The target was an EfeO-type cupredoxin-like domain-containing protein from Microvirga.

Target sequence: MLARGLQIGTRVVAMLGLTLAAASSADSPHRAVMKAADYAPKQVRVQVGDVVEWVNQDIVAHTATASDKSWDISVTPGRSGRITMQVPGTFGYFCRYHPNMKGEIVVER

Starting minibinder: QTALEALIDALISEANSVAANEDLVEEAAEQNAKNFKSEKTKKRFRKVFKKVAREGLSKKKARKLFHKELKDEMLEFLRAQGFI

The two are predicted to dock like this:
């Protein structure tokens, strides 16, 4: 199964919508930041149905691509992309443009 | 190192990293071209990026090419993103 994430058209700057007006604590997606050709945090734990959001704070494009190819998203600087995790499992992932840039999503039931 | 030099070096590094896979060369060129506003600049960027990836240009030659062809547009992008 190949899931392509939705790239949100809203630009997310490094200061990330720091508008306090948008700081409601509604359940936010779980975030991974792309910066310096790396992901932070390296591991994100979520439950089935949760959304993972990658925010690109680097100066070039990156991907978040599951090692088994079950999902793949490209994110340009200042933007973010989201994938809803529908299958439990542990998914190693990487940037197709930088294969040593690696992370992990743990999806629990 | 200036932000312009950092951007150029990051683009060269990405071009070299994808160089062995033509589909990735095309994709990386297209995704990074989205940083620029005009279609004219996007086309010029893709041409330069792909040339660096495909021809194995030395770092010096690749830096010169990006600077010559895209300096003003890269500075505009960096400013718009708040990197400068």
């Amino acid at each position: 199964m190949l899931a392509r994430g939705l790239q949100i058209g809203t630009r997310v700057v490094a200061m990330l919508g720091l508008t306090l007006a948008a700081a409601s604590s509604a359940d936010s997606p779980h975030r991974a930041v792309m910066k310096a050709a790396d992901y932070a945090p390296k591991q994100v734990r979520v439950q089935v149905g949760d959304v993972v959001e990658w925010v690109n704070q680097d100066i070039v494009a990156h991907t978040a691509t599951a090692s088994d190819k079950s999902w793949d998203i490209s994110v340009t600087p200042g933007r973010s992309g989201r994938i809803t995790m529908q299958v439990p499992g542990t998914f190693g992932y990487f940037c197709r443009y930088h294969p040593n840039m690696k992370g992990e999503i743990v999806v629990e039931r | 190192q200036t932000a312009l030099e950092a951007l150029i070096d990051a683009l060269i590094s990405e071009a070299n990293s994808v160089a062995a896979n033509e589909d990735l060369v095309e994709e990386a060129a297209e995704q990074n071209a989205k940083n620029f506003k005009s279609e004219k600049t996007k086309k010029r960027f893709r041409k330069v990026f792909k040339k660096v990836a495909r021809e194995g240009l030395s770092k010096k030659k690749a830096r010169k090419l990006f600077h010559k062809e895209l300096k003003d547009e890269m500075l505009e992008f960096l400013r718009a993103q708040g990197f400068i």

All structures and shifts in binding described here were predicted by computer, not measured at the bench.

The first mutant, E14R with Q31N, ranked far worse than the start, which remained the working design. E14, on the binder's first helix, had rested against target V60, Y97 and H98, and Q31, on the second, against target S74. The mutant could not be placed reliably, so its contacts offered no explanation.

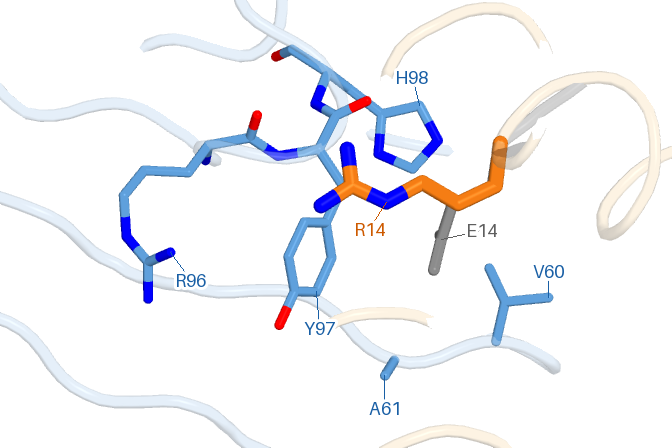
E14R overlaid on the starting pose, with the old side chain gray, the new one orange, and target V60, Y97 and H98 blue. These views use one predicted model apiece and draw its polar contacts as dashes; only those that persist from model to model count as bonds in the text.

Pairing L7H with Q31H also ranked far worse. Both histidines kept the old contacts, H7 with target I59 and H31 with target S74, and they added hydrogen bonds to the target's I59 backbone and Y97, respectively. Extra hydrogen bonds were evidently not enough, perhaps because burying polar rings carried a cost.

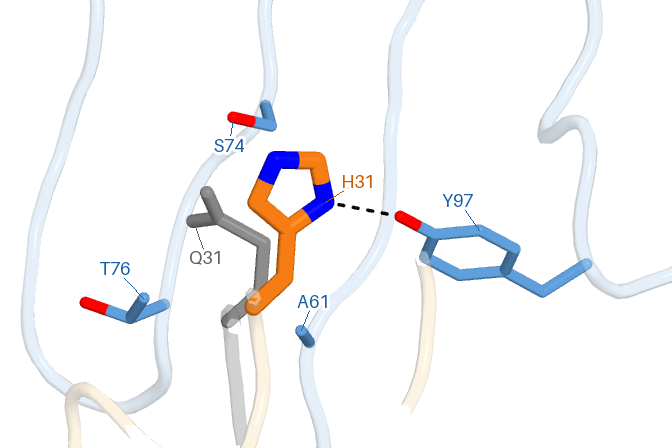
Q31H beside target S74 and Y97.

On its own, N35L ranked far worse. Leucine lay against target P77 just as asparagine had, while binder L24 lost its contact with target R96. Replacing the polar amide may have shifted how the second helix sat.

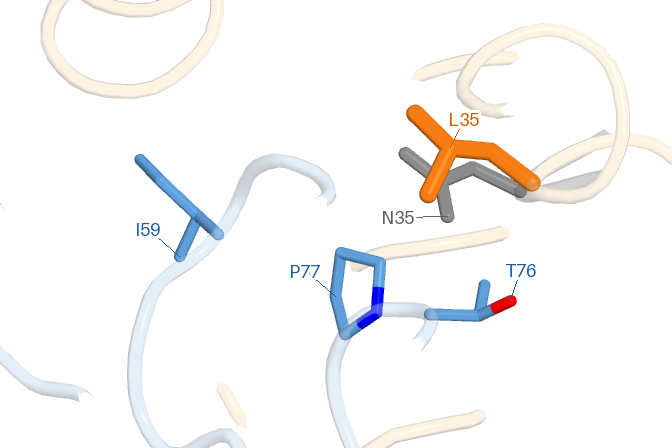
N35L with target I59, T76 and P77.

Next came E14Y, which ranked far worse and had no dependable pose. A rigid aromatic ring was possibly too bulky for the space that glutamate had occupied among target V60, Y97 and H98.

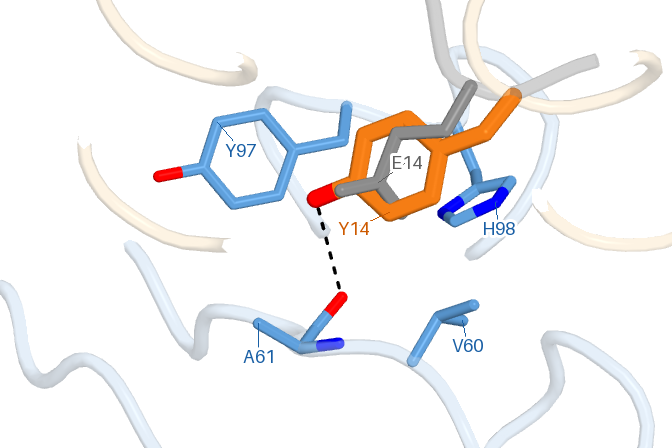
E14Y among target V60, Y97 and H98.

A triple mutant, L7A, E27I and A28R, ranked far worse, and its placement was uncertain. It shortened a leucine that had touched target I59, removed E27's salt bridge to target R96 and hydrogen bond to target Y97, and put arginine where a small alanine had faced that tyrosine. Any of these could have been responsible.

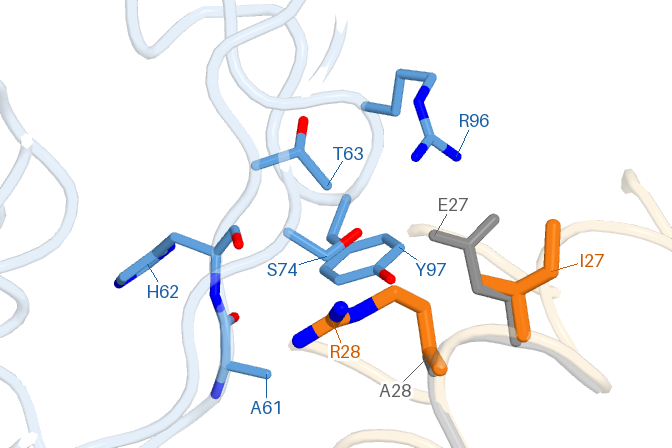
E27I and A28R overlaid on the earlier pose, near target R96 and Y97.

With E14L, the binder ranked better, and this became the working design. Of glutamate's three target neighbours, leucine kept only Y97, which binder L24 now touched as well. A moderately sized hydrophobic side chain probably suited the tyrosine ring better than a partly buried charge.

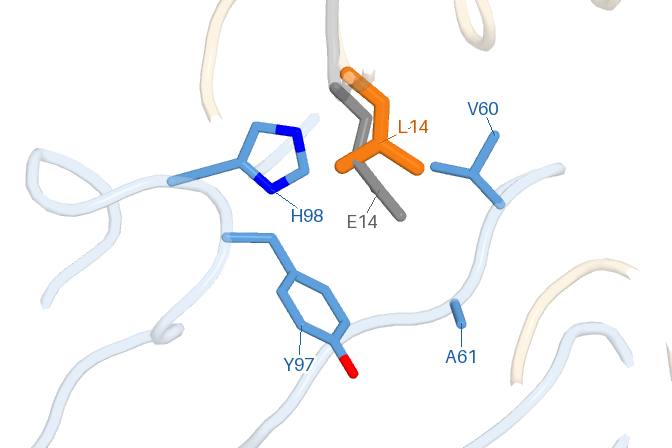
E14L next to target V60, Y97 and H98.

Adding S17M and N32V to that design gave a mutant that ranked far worse, without a reliable pose. Binder S17 had hydrogen-bonded to the backbone of target Y97, and binder N32 to that of target A61. Neither new side chain could make such a bond, so two anchors were plausibly lost together.

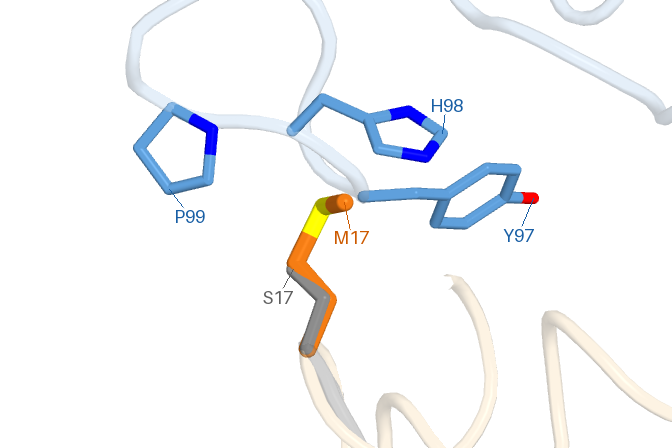
S17M overlaid on the earlier pose, by target Y97, H98 and P99.

The combination of E27Y, N32I and N35L ranked far worse too. The original residues, all on the second helix, had supplied the salt bridge to target R96, the bond to target A61 and a contact with target P77. With no trustworthy pose, the changes could not be disentangled, although N35L had already done harm alone.

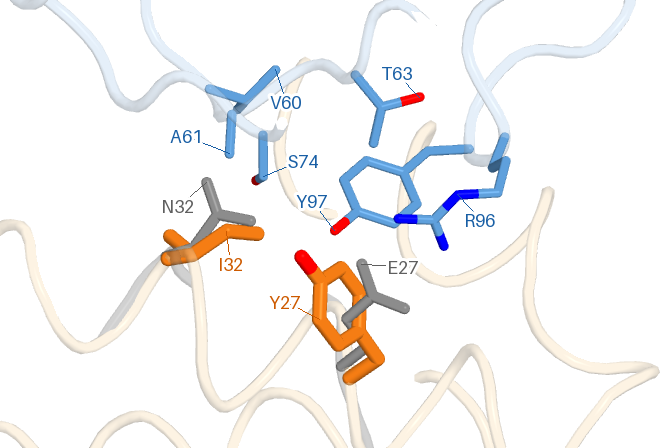
E27Y and N32I overlaid on the earlier pose, with target A61, R96 and Y97.

A6W together with F83N ranked better, and both were carried forward. Alanine had only grazed target I59, whereas tryptophan packed against it; at position 83, in a binder loop, asparagine largely gave up phenylalanine's contact with the same residue. Binder F77 and L78 also reached target I59, while binder A10 lost touch. The large indole may have covered this hydrophobic spot better, but neither change was tested alone.

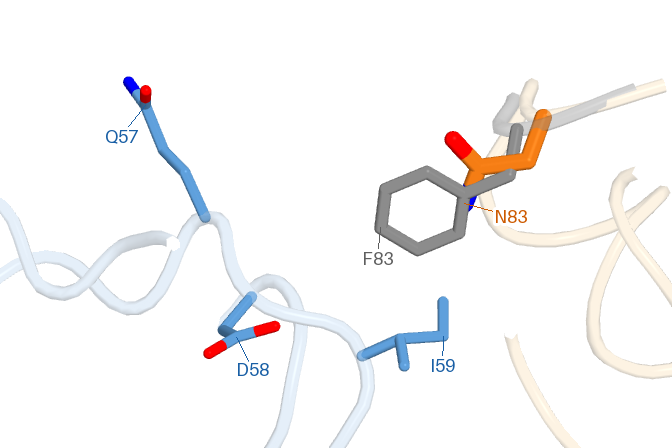
F83N near target Q57, D58 and I59.

The mutant carrying Q31L and N32F ranked far worse and found no convincing position on the target. In the working design, these two amides had hydrogen-bonded to target S74 and the backbone of target A61. Hydrophobic replacements could do neither, and phenylalanine may also have been too large.

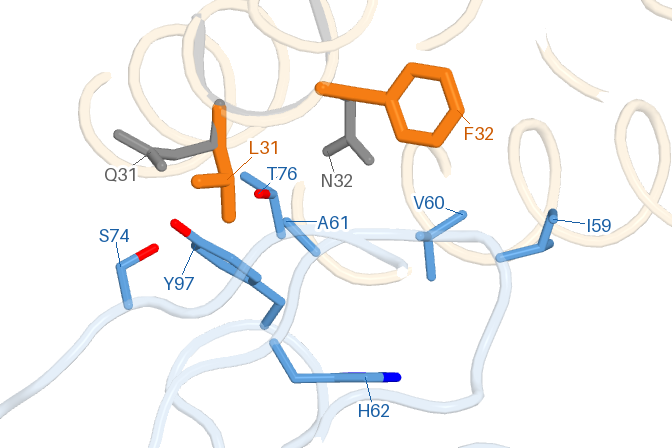
Q31L and N32F overlaid on the earlier pose, facing target A61 and S74.

Three changes, L14M, E27D and N83F, together ranked better and gave the next working design. Methionine lay against target V60 and Y97, as leucine by then did. The shorter aspartate preserved the salt bridge to target R96 and hydrogen bond to target Y97, and the restored phenylalanine again covered target I59. Among smaller shifts, binder K34 gained target T76, while binder F77 left target I59. Renewed hydrophobic packing at 83 was one plausible benefit, though the credit could not be divided.

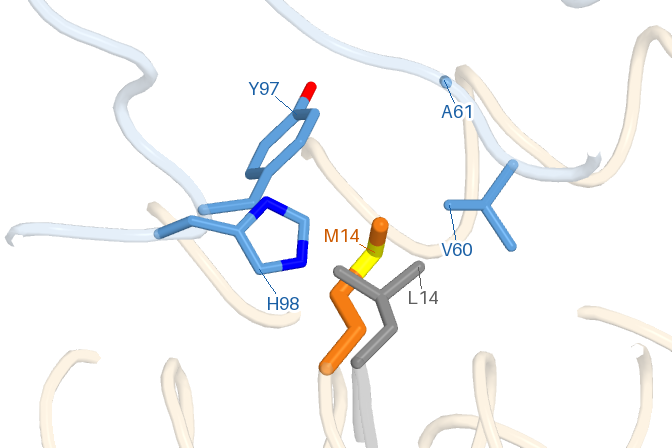
L14M with target V60, Y97 and H98.

Against this design, L11A with D27E ranked worse. Alanine scarcely reached target V60, where leucine had packed, while glutamate kept aspartate's contacts with target R96 and Y97. The lost hydrophobic contact seemed the likelier cause, but the longer acid could have contributed.

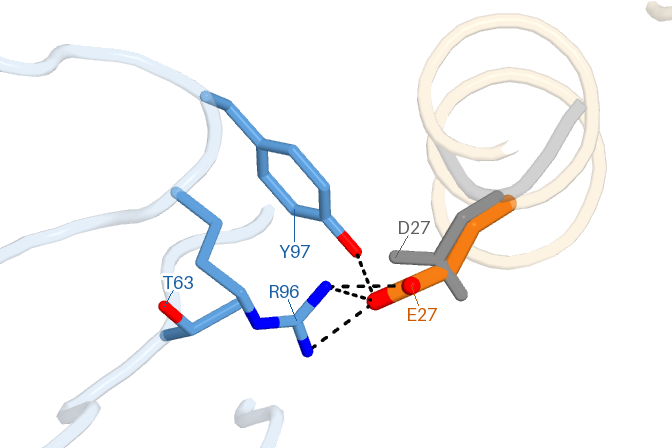
D27E beside target T63, R96 and Y97.

Introducing K34M and F77T likewise made the binder rank worse. Methionine only brushed target T76, on which lysine had rested, and threonine, on the fourth helix, made no lasting contact where phenylalanine had met target P77. Both changes thus left this target loop less covered, which probably explained the drop.

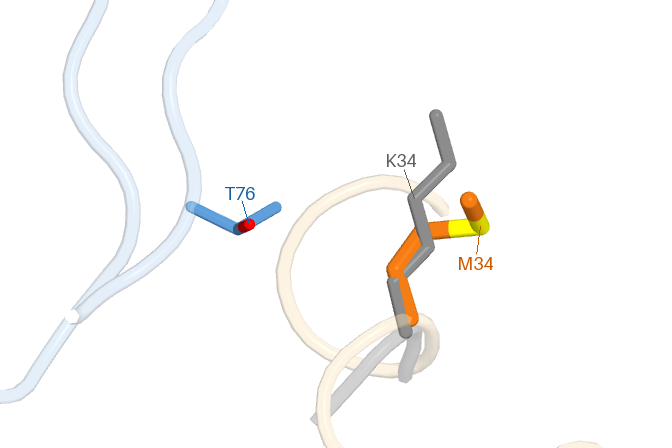
K34M next to target T76.

The L24F and Q31V mutant ranked worse. Phenylalanine still touched target R96 and valine still touched target S74, so the contacts did not account for the result. Valine's poor fit to helices was one possibility.

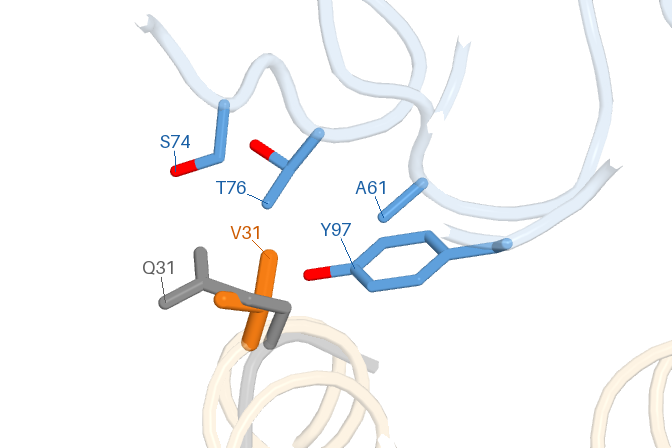
Q31V near target S74, T76 and Y97.

When D27E was paired with Q31S, the design ranked worse. The acid again retained its contacts, while serine traded glutamine's packing against target S74 for packing and a hydrogen bond with target Y97. The loss of S74, the longer acid, or both might have mattered.

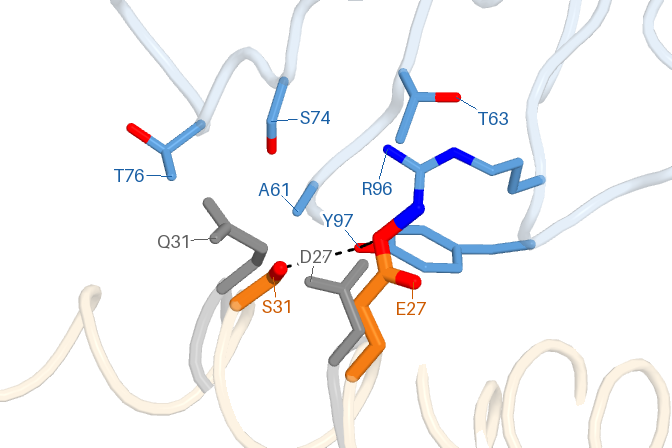
Q31S and D27E with target S74, R96 and Y97.

The single change D27R ranked far worse, leaving no credible pose. It put a positive charge where aspartate had paired with target R96 and bonded to target Y97. Repulsion between the two arginines, in place of a salt bridge, was the natural inference.

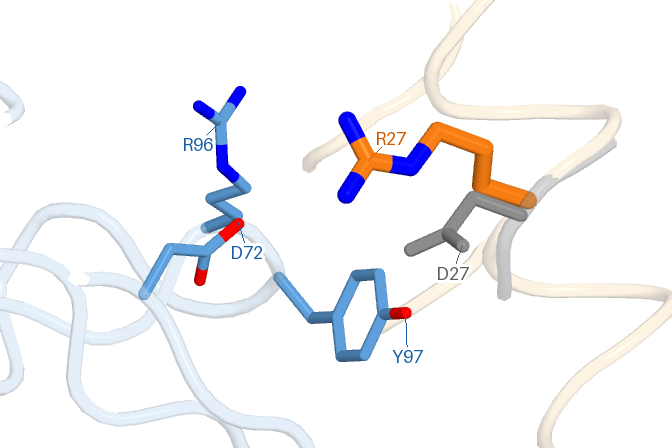
D27R among target D72, R96 and Y97.

A mutant with W6F, N32I and Q81N ranked far worse and could not be positioned with confidence. It shrank the ring that had met target I59, removed the amide bonded to target A61, and shortened a fourth-helix residue that had touched target P77. Every mutant replacing binder N32 fared this badly, although each carried other changes.

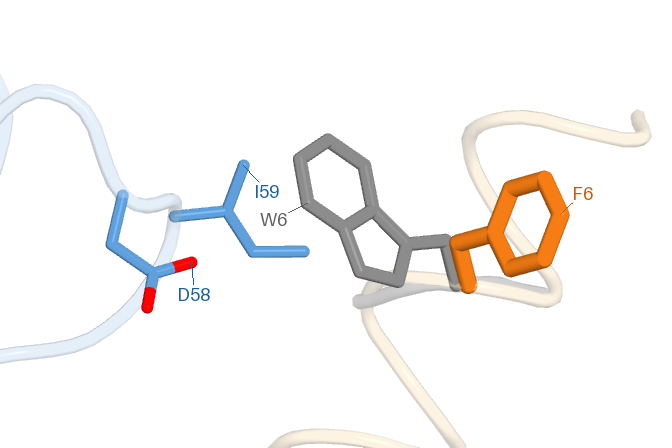
W6F overlaid on the earlier pose, beside target D58 and I59.

The best design overall was therefore the one produced by L14M, E27D and N83F. It differed from the start by A6W, E14M and E27D, ranked far better than the start, and had a confidently predicted interface.

Final sequence: QTALEWLIDALISMANSVAANEDLVEDAAEQNAKNFKSEKTKKRFRKVFKKVAREGLSKKKARKLFHKELKDEMLEFLRAQGFI

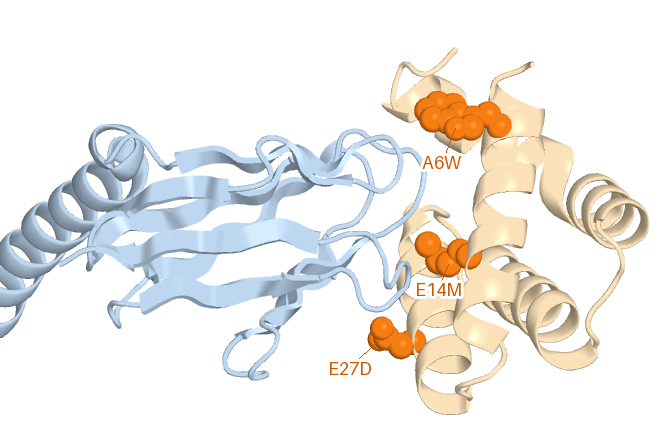
The final complex, with the target pale blue, the binder pale orange, and side chains that differ from the start as orange spheres.

What, then, did this target want from a binder? The predictions favored hydrophobic cover for target I59 and V60, supplied by binder W6, L7, L11 and F83. Beside target Y97, they favored a flexible nonpolar residue at binder position 14, leucine or methionine, with binder V18 and A28 also against the tyrosine. Binder K34, N35, F77 and Q81 covered the target loop at T76 and P77.

They also favored specific polar partners: an acid at binder position 27 for target R96 and Y97, with aspartate in the best design, and, on the evidence of combined changes, binder S17 and N32 for the target backbone and Q31 for target S74. The clearest things to avoid were arginine at 27, tyrosine at 14 and leucine at 35, each of which ranked far worse alone. Less directly, the predictions argued against shrinking the hydrophobic side chains or swapping the hydrogen-bonding ones for nonpolar residues.